# Side-chain swaps in a minibinder against a Spirochaetota heme NO-binding domain-containing protein

Target sequence, possibly one domain of the full protein: MRYQDSGEVHKDFHLATNRTIDYIMERYDEEFLSQLCRRTAQDVYRDIHSRLIAGDSEALLEHLAYYTGREEGKYTIERAGDRVVFHMESCPMHRQIIDRGQQVSPYMGRFLELLYGHWADRTPFTITVENYHGVSYDLCIRRNHAVQ

Starting binder, 88 residues: NSYVSPIFLFFKREILPAVLKEYGLEGRSRRKEVDYEKVTKDDVEDLLEEVEELDEAVDDIEELSEEQKEEALEAFEFLMEQLRFVLR

This is the structural model for those sequences.
Amino acid sequence: MRYQDSGEVHKDFHLATNRTIDYIMERYDEEFLSQLCRRTAQDVYRDIHSRLIAGDSEALLEHLAYYTGREEGKYTIERAGDRVVFHMESCPMHRQIIDRGQQVSPYMGRFLELLYGHWADRTPFTITVENYHGVSYDLCIRRNHAVQ
Amino acid sequence: NSYVSPIFLFFKREILPAVLKEYGLEGRSRRKEVDYEKVTKDDVEDLLEEVEELDEAVDDIEELSEEQKEEALEAFEFLMEQLRFVLR
């Protein structure tokens, strides 16, 4: 399943997502934002989540690489032992928000943490967001020991 | 063209139902099914129409206080703004 494969409508959804994160945090709370992230990771992208449950992190990496590359972002992937790092060097979502004159939500980093955290629920992986700065961050995927 | 948007599903499945529940308006929601693997522009337009109808009806709902009406209108107006922006 492809994430955001419509042209101009796709770009405007990044701006709407940015505004919606702020709206949720202002009107509701982080628990509500967390439930959104869980449903996105586990319902909308359940095929990727199922592959993660089965111990296959390549589905998520392929998804990220595809959409980052299609949207002219920049990334590298580093593999070392039981750890994979997706280096988001230029996130297309952040860049498009800034280029269209909006401020990136102060909650965007937390949104990403919740999203990828929930993608790892019930899987043999832990996924964390590290080194979040500007339009860049690292998605660190580590295989757990003794996981269900 | 197929269209997949986590934000559309979020509006339809989470925000709109939460607003309706907060104001006791669950009976006014549409029950139209959407193919979650293939969200289309028509699906986004249908959600916009649903929210527009709710927005138009708020002032006539006697069970709501004036403050509750204002709050519901603000939520619907936010949703309409984002849906219209996405449809441009």

The site is mostly helical. Target residues F13, T20, Y23, I24, F32, L36, V44 and Y45 form a largely nonpolar surface, with charged D12, R19, R27 and R39 alongside. Binder helix 1 covers much of this surface, while helix 3 meets the stretch from target D12 to Y23.

All structures and binding outcomes here are computer predictions, not measurements. Each mutant is made from, and compared with, the best design so far. Swapped positions always belong to the binder.

## Mutant 1

The swaps are F to H at position 10, E to D at 14, E to R at 37 and A to L at 75. F10 lies against target T20, I24, F32 and L36. E14 and E37 form salt bridges with target R39 and R46, respectively, and A75 grazes target Y23 and R27.

The combination is predicted to be harmful and yields no reliable pose. A more polar ring, a shorter acid, a reversed charge or added bulk could each contribute.

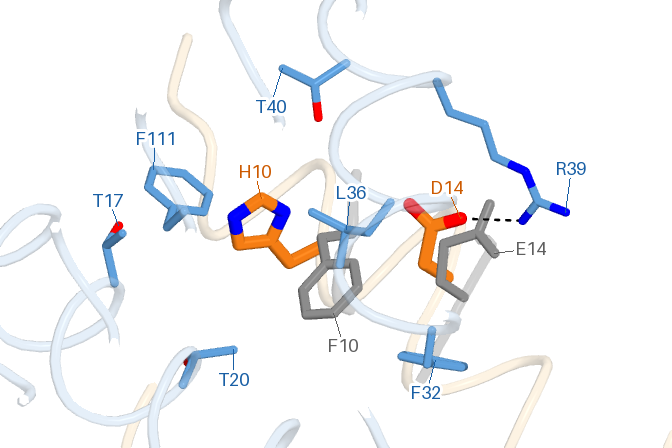
F to H at 10 and E to D at 14 near target F32, L36 and R39, with old side chains gray, new ones orange and target residues blue. Only one of the repeated predictions is pictured each time, with dashes for its possible hydrogen bonds; the description keeps to bonds found in a majority of the models.

## Mutant 2

F to A at position 78 removes a helix 3 ring that rests on target R19, T20 and Y23.

The prediction is that this swap is harmful. The binder cannot be placed with confidence, plausibly because a methyl group cannot cover the surface that the ring does.

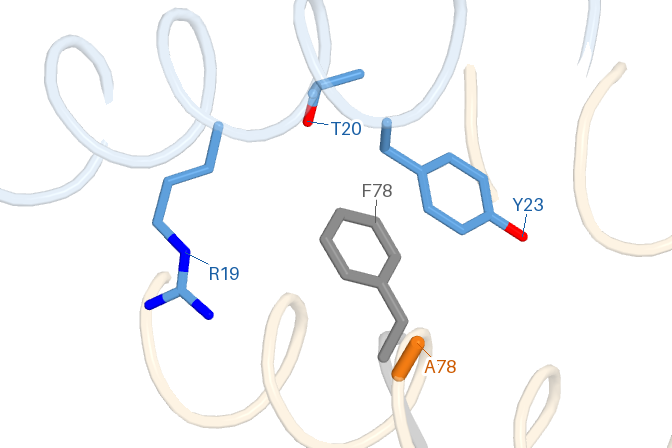
F to A at 78, beside target R19, T20 and Y23.

## Mutant 3

E to V at position 81 replaces a helix 3 acid that only brushes target R19.

This is predicted to be harmful. V81 makes no lasting contact, binder F11 loses target T20, and binder K41 gains target Y3. Losing a negative charge near an arginine may matter, as may valine's low helix propensity.

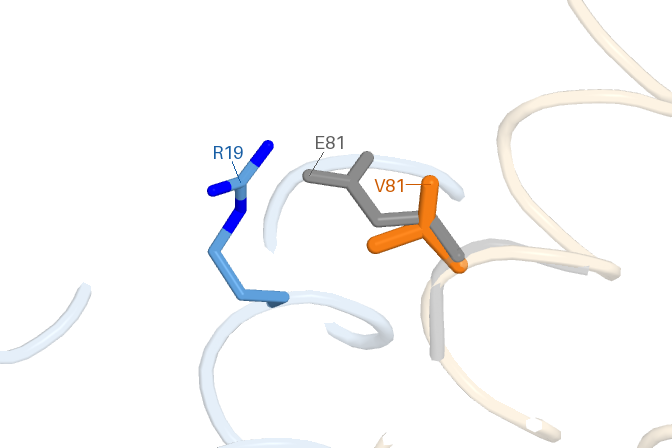
E to V at 81, near target R19.

## Mutant 4

F to M at position 78 puts a flexible chain in place of the ring lying on target R19, T20 and Y23.

The computed effect is very harmful, and no dependable pose emerges. Together with mutant 2, this suggests that the patch needs phenylalanine's flat shape as well as nonpolar character. Why methionine fares worse than alanine is unexplained.

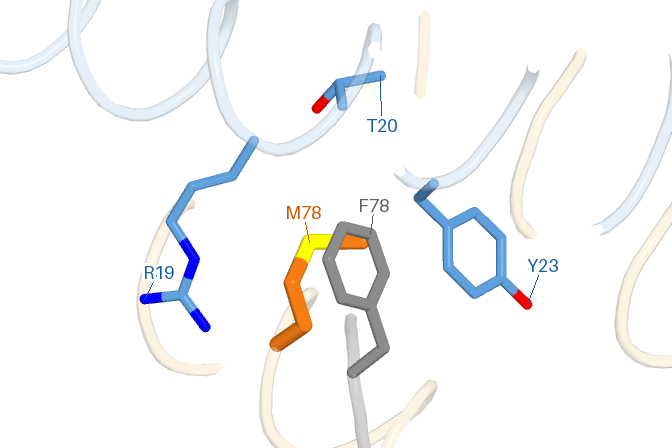
F to M at 78, with target R19, T20 and Y23.

## Mutant 5

This mutant combines F to W at position 10, E to R at 14, I to D at 15 and A to G at 75. F10 and I15 both contact target I24 and F32, E14 pairs with target R39, and A75 lies at the edge of the interface.

The set is predicted to be strongly harmful, leaving the binder's placement uncertain. An arginine facing target R39 and an acid on a nonpolar patch are likely liabilities, although neither is tested alone.

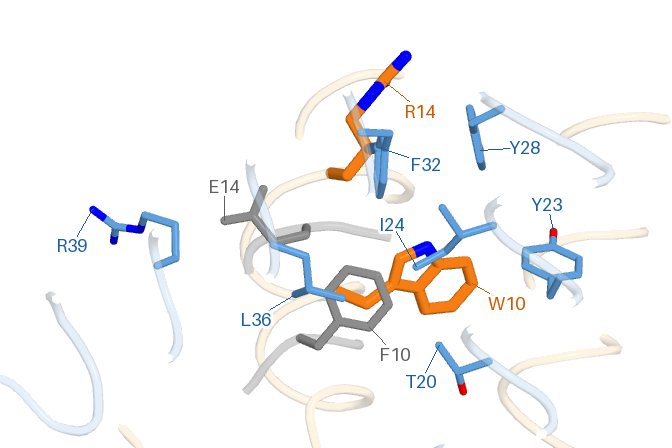
F to W at 10 and E to R at 14, among target I24, F32, L36 and R39.

## Mutant 6

A to L at position 75 enlarges a helix 3 residue in faint contact with target Y23 and R27.

On its own, the swap is predicted to be very harmful. There is no trustworthy pose to inspect, but leucine may crowd its surroundings. It is unclear why mutant 1, which includes this swap, suffers less.

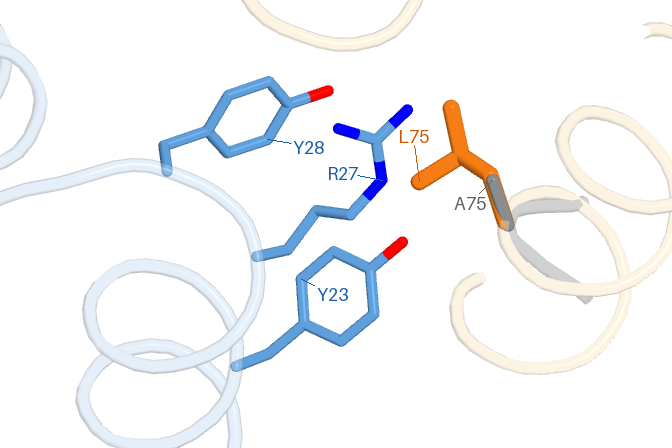
A to L at 75, next to target Y23, R27 and Y28.

## Mutant 7

The swaps are Y to F at position 3, A to G at 18, F to H at 78 and F to W at 85. Binder Y3 skims target F13, and A18 sits against target Y28 and F32. F78 covers target R19, T20 and Y23, while F85 meets target D12 and L15.

Together they are predicted to be severely harmful, with no well-defined pose. Losing F78 fits the earlier single swaps, and glycine may loosen helix 1, but the effects cannot be separated.

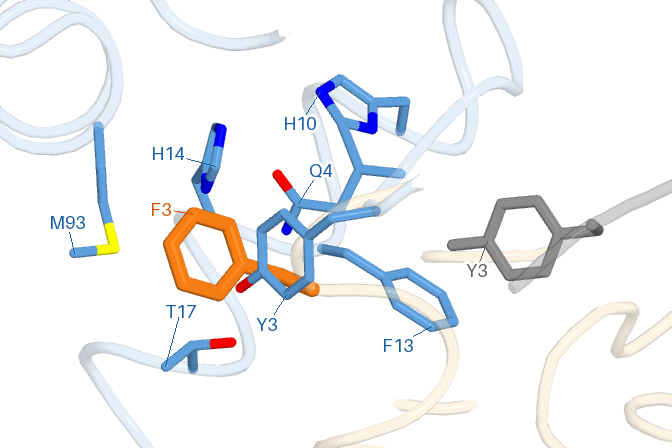
Y to F at 3, overlaid on the earlier design's pose near target H10, F13 and H14.

## Mutant 8

E to K at position 14 accompanies Y to V at 23, F to W at 78 and F to N at 85. E14 pairs with target R39, binder Y23 hydrogen-bonds to target R27, and the two phenylalanines supply much of helix 3's contact.

A very harmful effect is predicted, and the binder finds no convincing placement. Repulsion between K14 and target R39 may compound a lost hydrogen bond and disturbed packing.

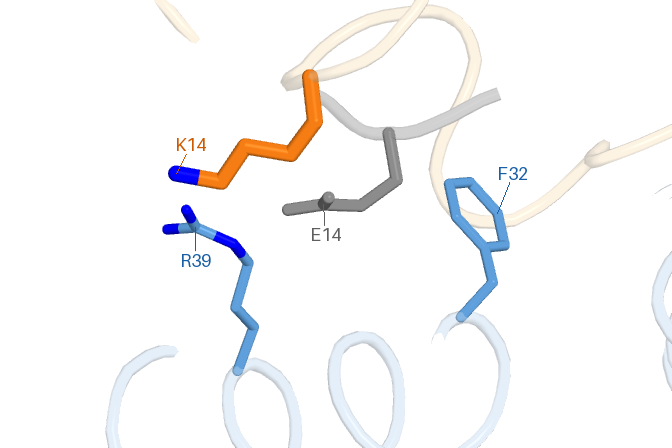
E to K at 14, overlaid on the earlier design's pose beside target F32 and R39.

## Mutant 9

P to L at position 6 changes a residue early in helix 1 that touches target T40 and Y45.

This swap is predicted to be very helpful and is carried forward. L6 keeps both contacts and adds target V44. Binder Y3 gains a hydrogen bond to target E71, while binder I7 leaves target T17 and T20. Longer reach, or a backbone freed from proline's ring, may let the N-terminal end settle better.

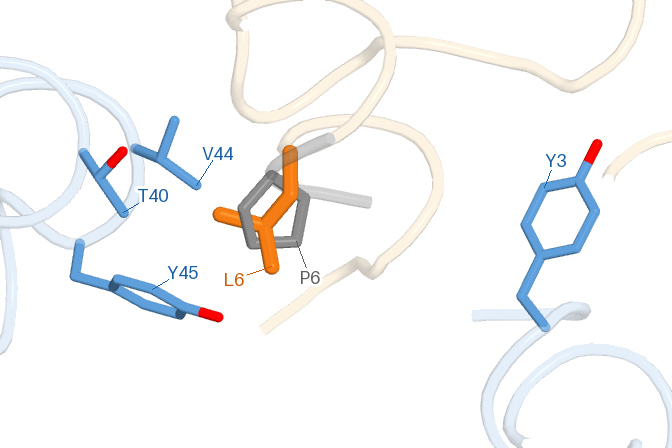
P to L at 6, against target T40, V44 and Y45.

## Mutant 10

T to V at position 40 alters a binder loop residue with no persistent target contact.

The change is predicted to be harmful. V40 reaches target M1, but binder E14 loses a hydrogen bond to target Q35 and binder Y36 leaves target V44. These losses may outweigh a contact at the tip of the target chain.

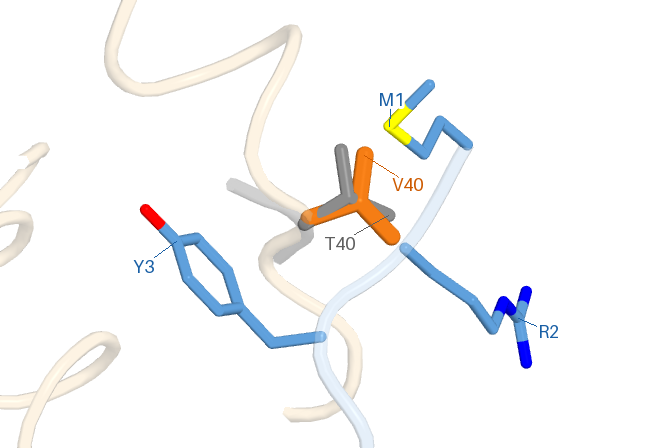
T to V at 40, near target M1, R2 and Y3.

## Mutant 11

Q to L at position 82 replaces a helix 3 amide lying against target R19.

In the prediction, this is strongly harmful, even though L82 retains that contact and adds target A16. As in mutant 10, binder E14 and Y36 each lose a contact. A polar side chain may better suit the neighboring arginine.

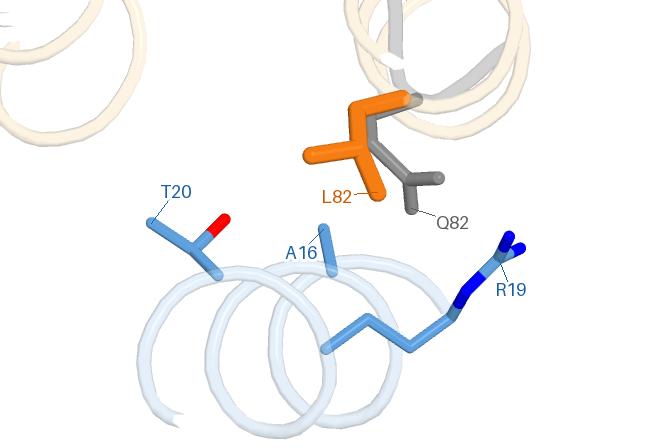
Q to L at 82, beside target A16, R19 and T20.

## Mutant 12

K to F at position 41 changes a helix 2 residue that only just reaches target Y3.

Predicted to be helpful, the swap joins the best design so far. F41 rests against target Y3 and F13, although binder Y3 loses target H10. The benefit probably comes from clustering aromatic rings.

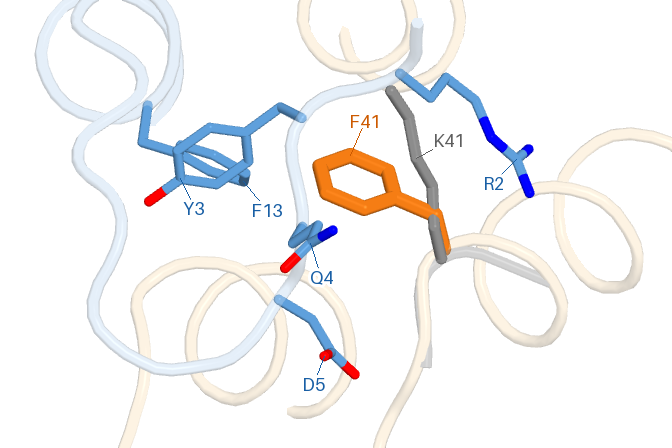
K to F at 41, with target Y3 and F13.

## Mutant 13

The swaps are S to F at position 2, E to I at 14, I to H at 15 and F to L at 41. S2 grazes target D5, and E14 makes polar contacts with target Q35 and R39. I15 lies on target Y23, I24 and F32, and F41 on target Y3 and F13.

The group is predicted to be very harmful and gives no reliable pose. Removing the salt bridge, making position 15 more polar and giving up the ring at 41 are all plausible causes.

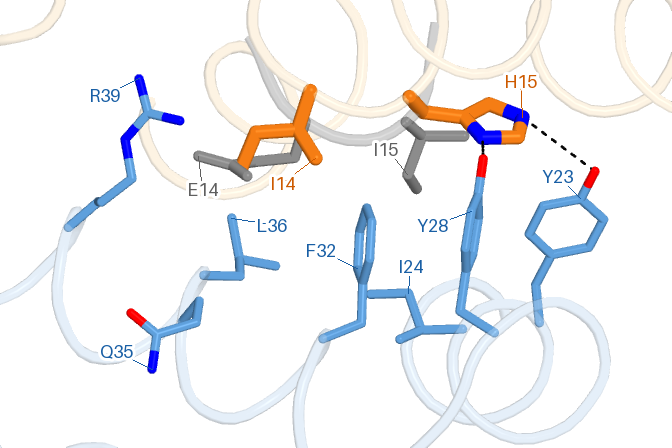
E to I at 14 and I to H at 15, near target I24, F32, Q35 and R39.

## Mutant 14

This mutant combines N to G at position 1, Y to F at 3, L to K at 6 and F to L at 85. N1 has only glancing contacts, while binder Y3 touches target V9, F13 and H14 and hydrogen-bonds to target E71. L6 meets target T40, V44 and Y45, and F85 meets target D12 and L15.

The set is predicted to be helpful, and all four swaps carry forward. G1 has no stable contact, F3 keeps target F13, K6 keeps target T40 and Y45, and L85 keeps both partners. Binder E81 gains a salt bridge with target R19. Lysine's long hydrocarbon stem may stand in for leucine, but no single swap can be credited.

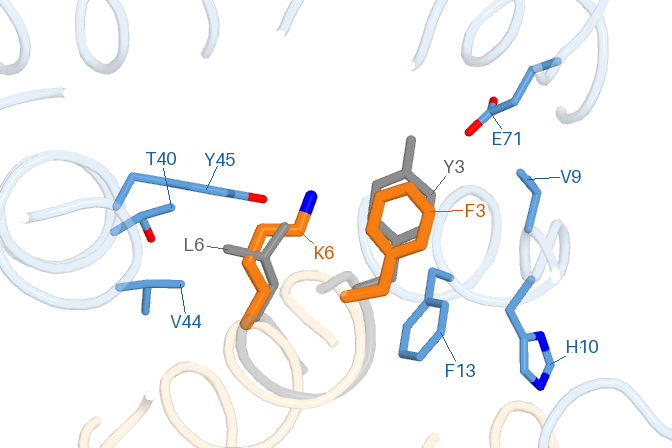
Y to F at 3 and L to K at 6, among target F13, T40, V44 and Y45.

## Mutant 15

A to L at position 18 enlarges a helix 1 residue seated against target Y28 and F32.

The predicted effect is very harmful. L18 touches the same rings, but binder S2, K6 and L9 lose target Y45, T40 and R39, respectively. Despite some contacts gained elsewhere, the extra bulk probably nudges helix 1 out of place.

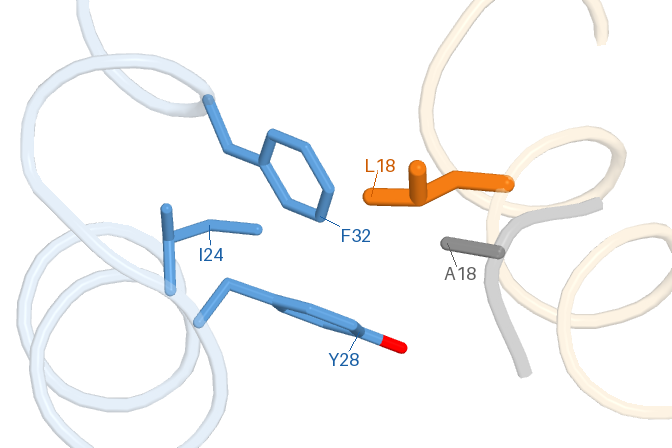
A to L at 18, against target I24, Y28 and F32.

## Mutant 16

The swaps are G to N at position 1, V to S at 4, S to M at 5 and K to I at 12. G1 and K12 have no consistent target contact, while V4 brushes target F13 and S5 brushes target V44.

The combination is predicted to be helpful and is kept. The pose shifts: N1 hydrogen-bonds to target H10 and R70, S4 hydrogen-bonds to target H14, M5 lies on target F13, and I12 grazes target T20. Binder F3 moves from target F13 to H63. The new hydrogen bonds may anchor the N-terminus, though individual contributions are unresolved.

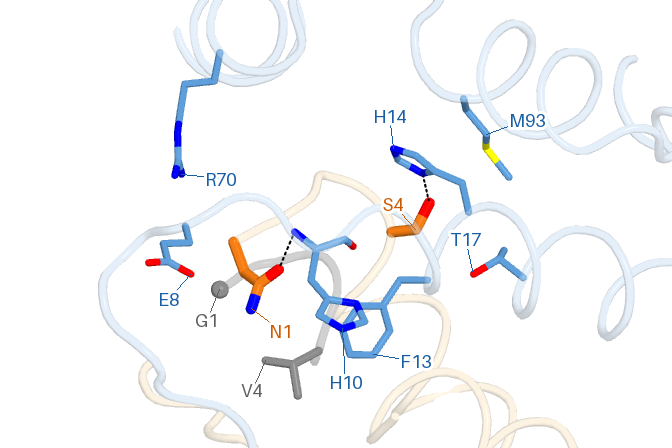
G to N at 1 and V to S at 4 near target H10, F13, H14 and R70, with the old binder overlaid on the new pose.

## The best design and what the target favors

Mutant 16 is the best overall, with predicted binding far better than that of the start. It carries F3, S4, M5, K6, I12, F41 and L85, and position 1 is asparagine again.

Final binder: NSFSMKIFLFFIREILPAVLKEYGLEGRSRRKEVDYEKVTFDDVEDLLEEVEELDEAVDDIEELSEEQKEEALEAFEFLMEQLRLVLR

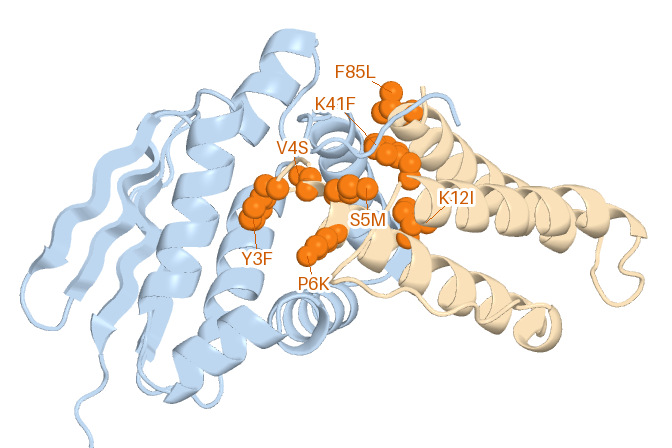
The final complex, with the target pale blue, the binder pale orange and side chains that differ from the start as orange spheres.

The predictions favor a nonpolar face on helix 1, where F10, F11 and I15 cover the region around target I24 and L36, flanked by acidic E14 and E22 pairing with target R39 and R27. On helix 3 they favor phenylalanine at 78, with acidic E81 and polar Q82 near target R19. An aromatic ring at 41 suits target F13, and a long side chain is preferred to proline at 6. Hydrogen-bonding N1 and S4, nonpolar M5 and the smaller L85 are supported only as parts of combinations.

The predictions disfavor enlarging the alanines at 18 and 75 to leucine, replacing F78, and swapping binder T40, E81 or Q82 for branched nonpolar residues, even where that adds a contact. Evidence from combined swaps also argues against removing E14 or placing polar side chains at 10 and 15.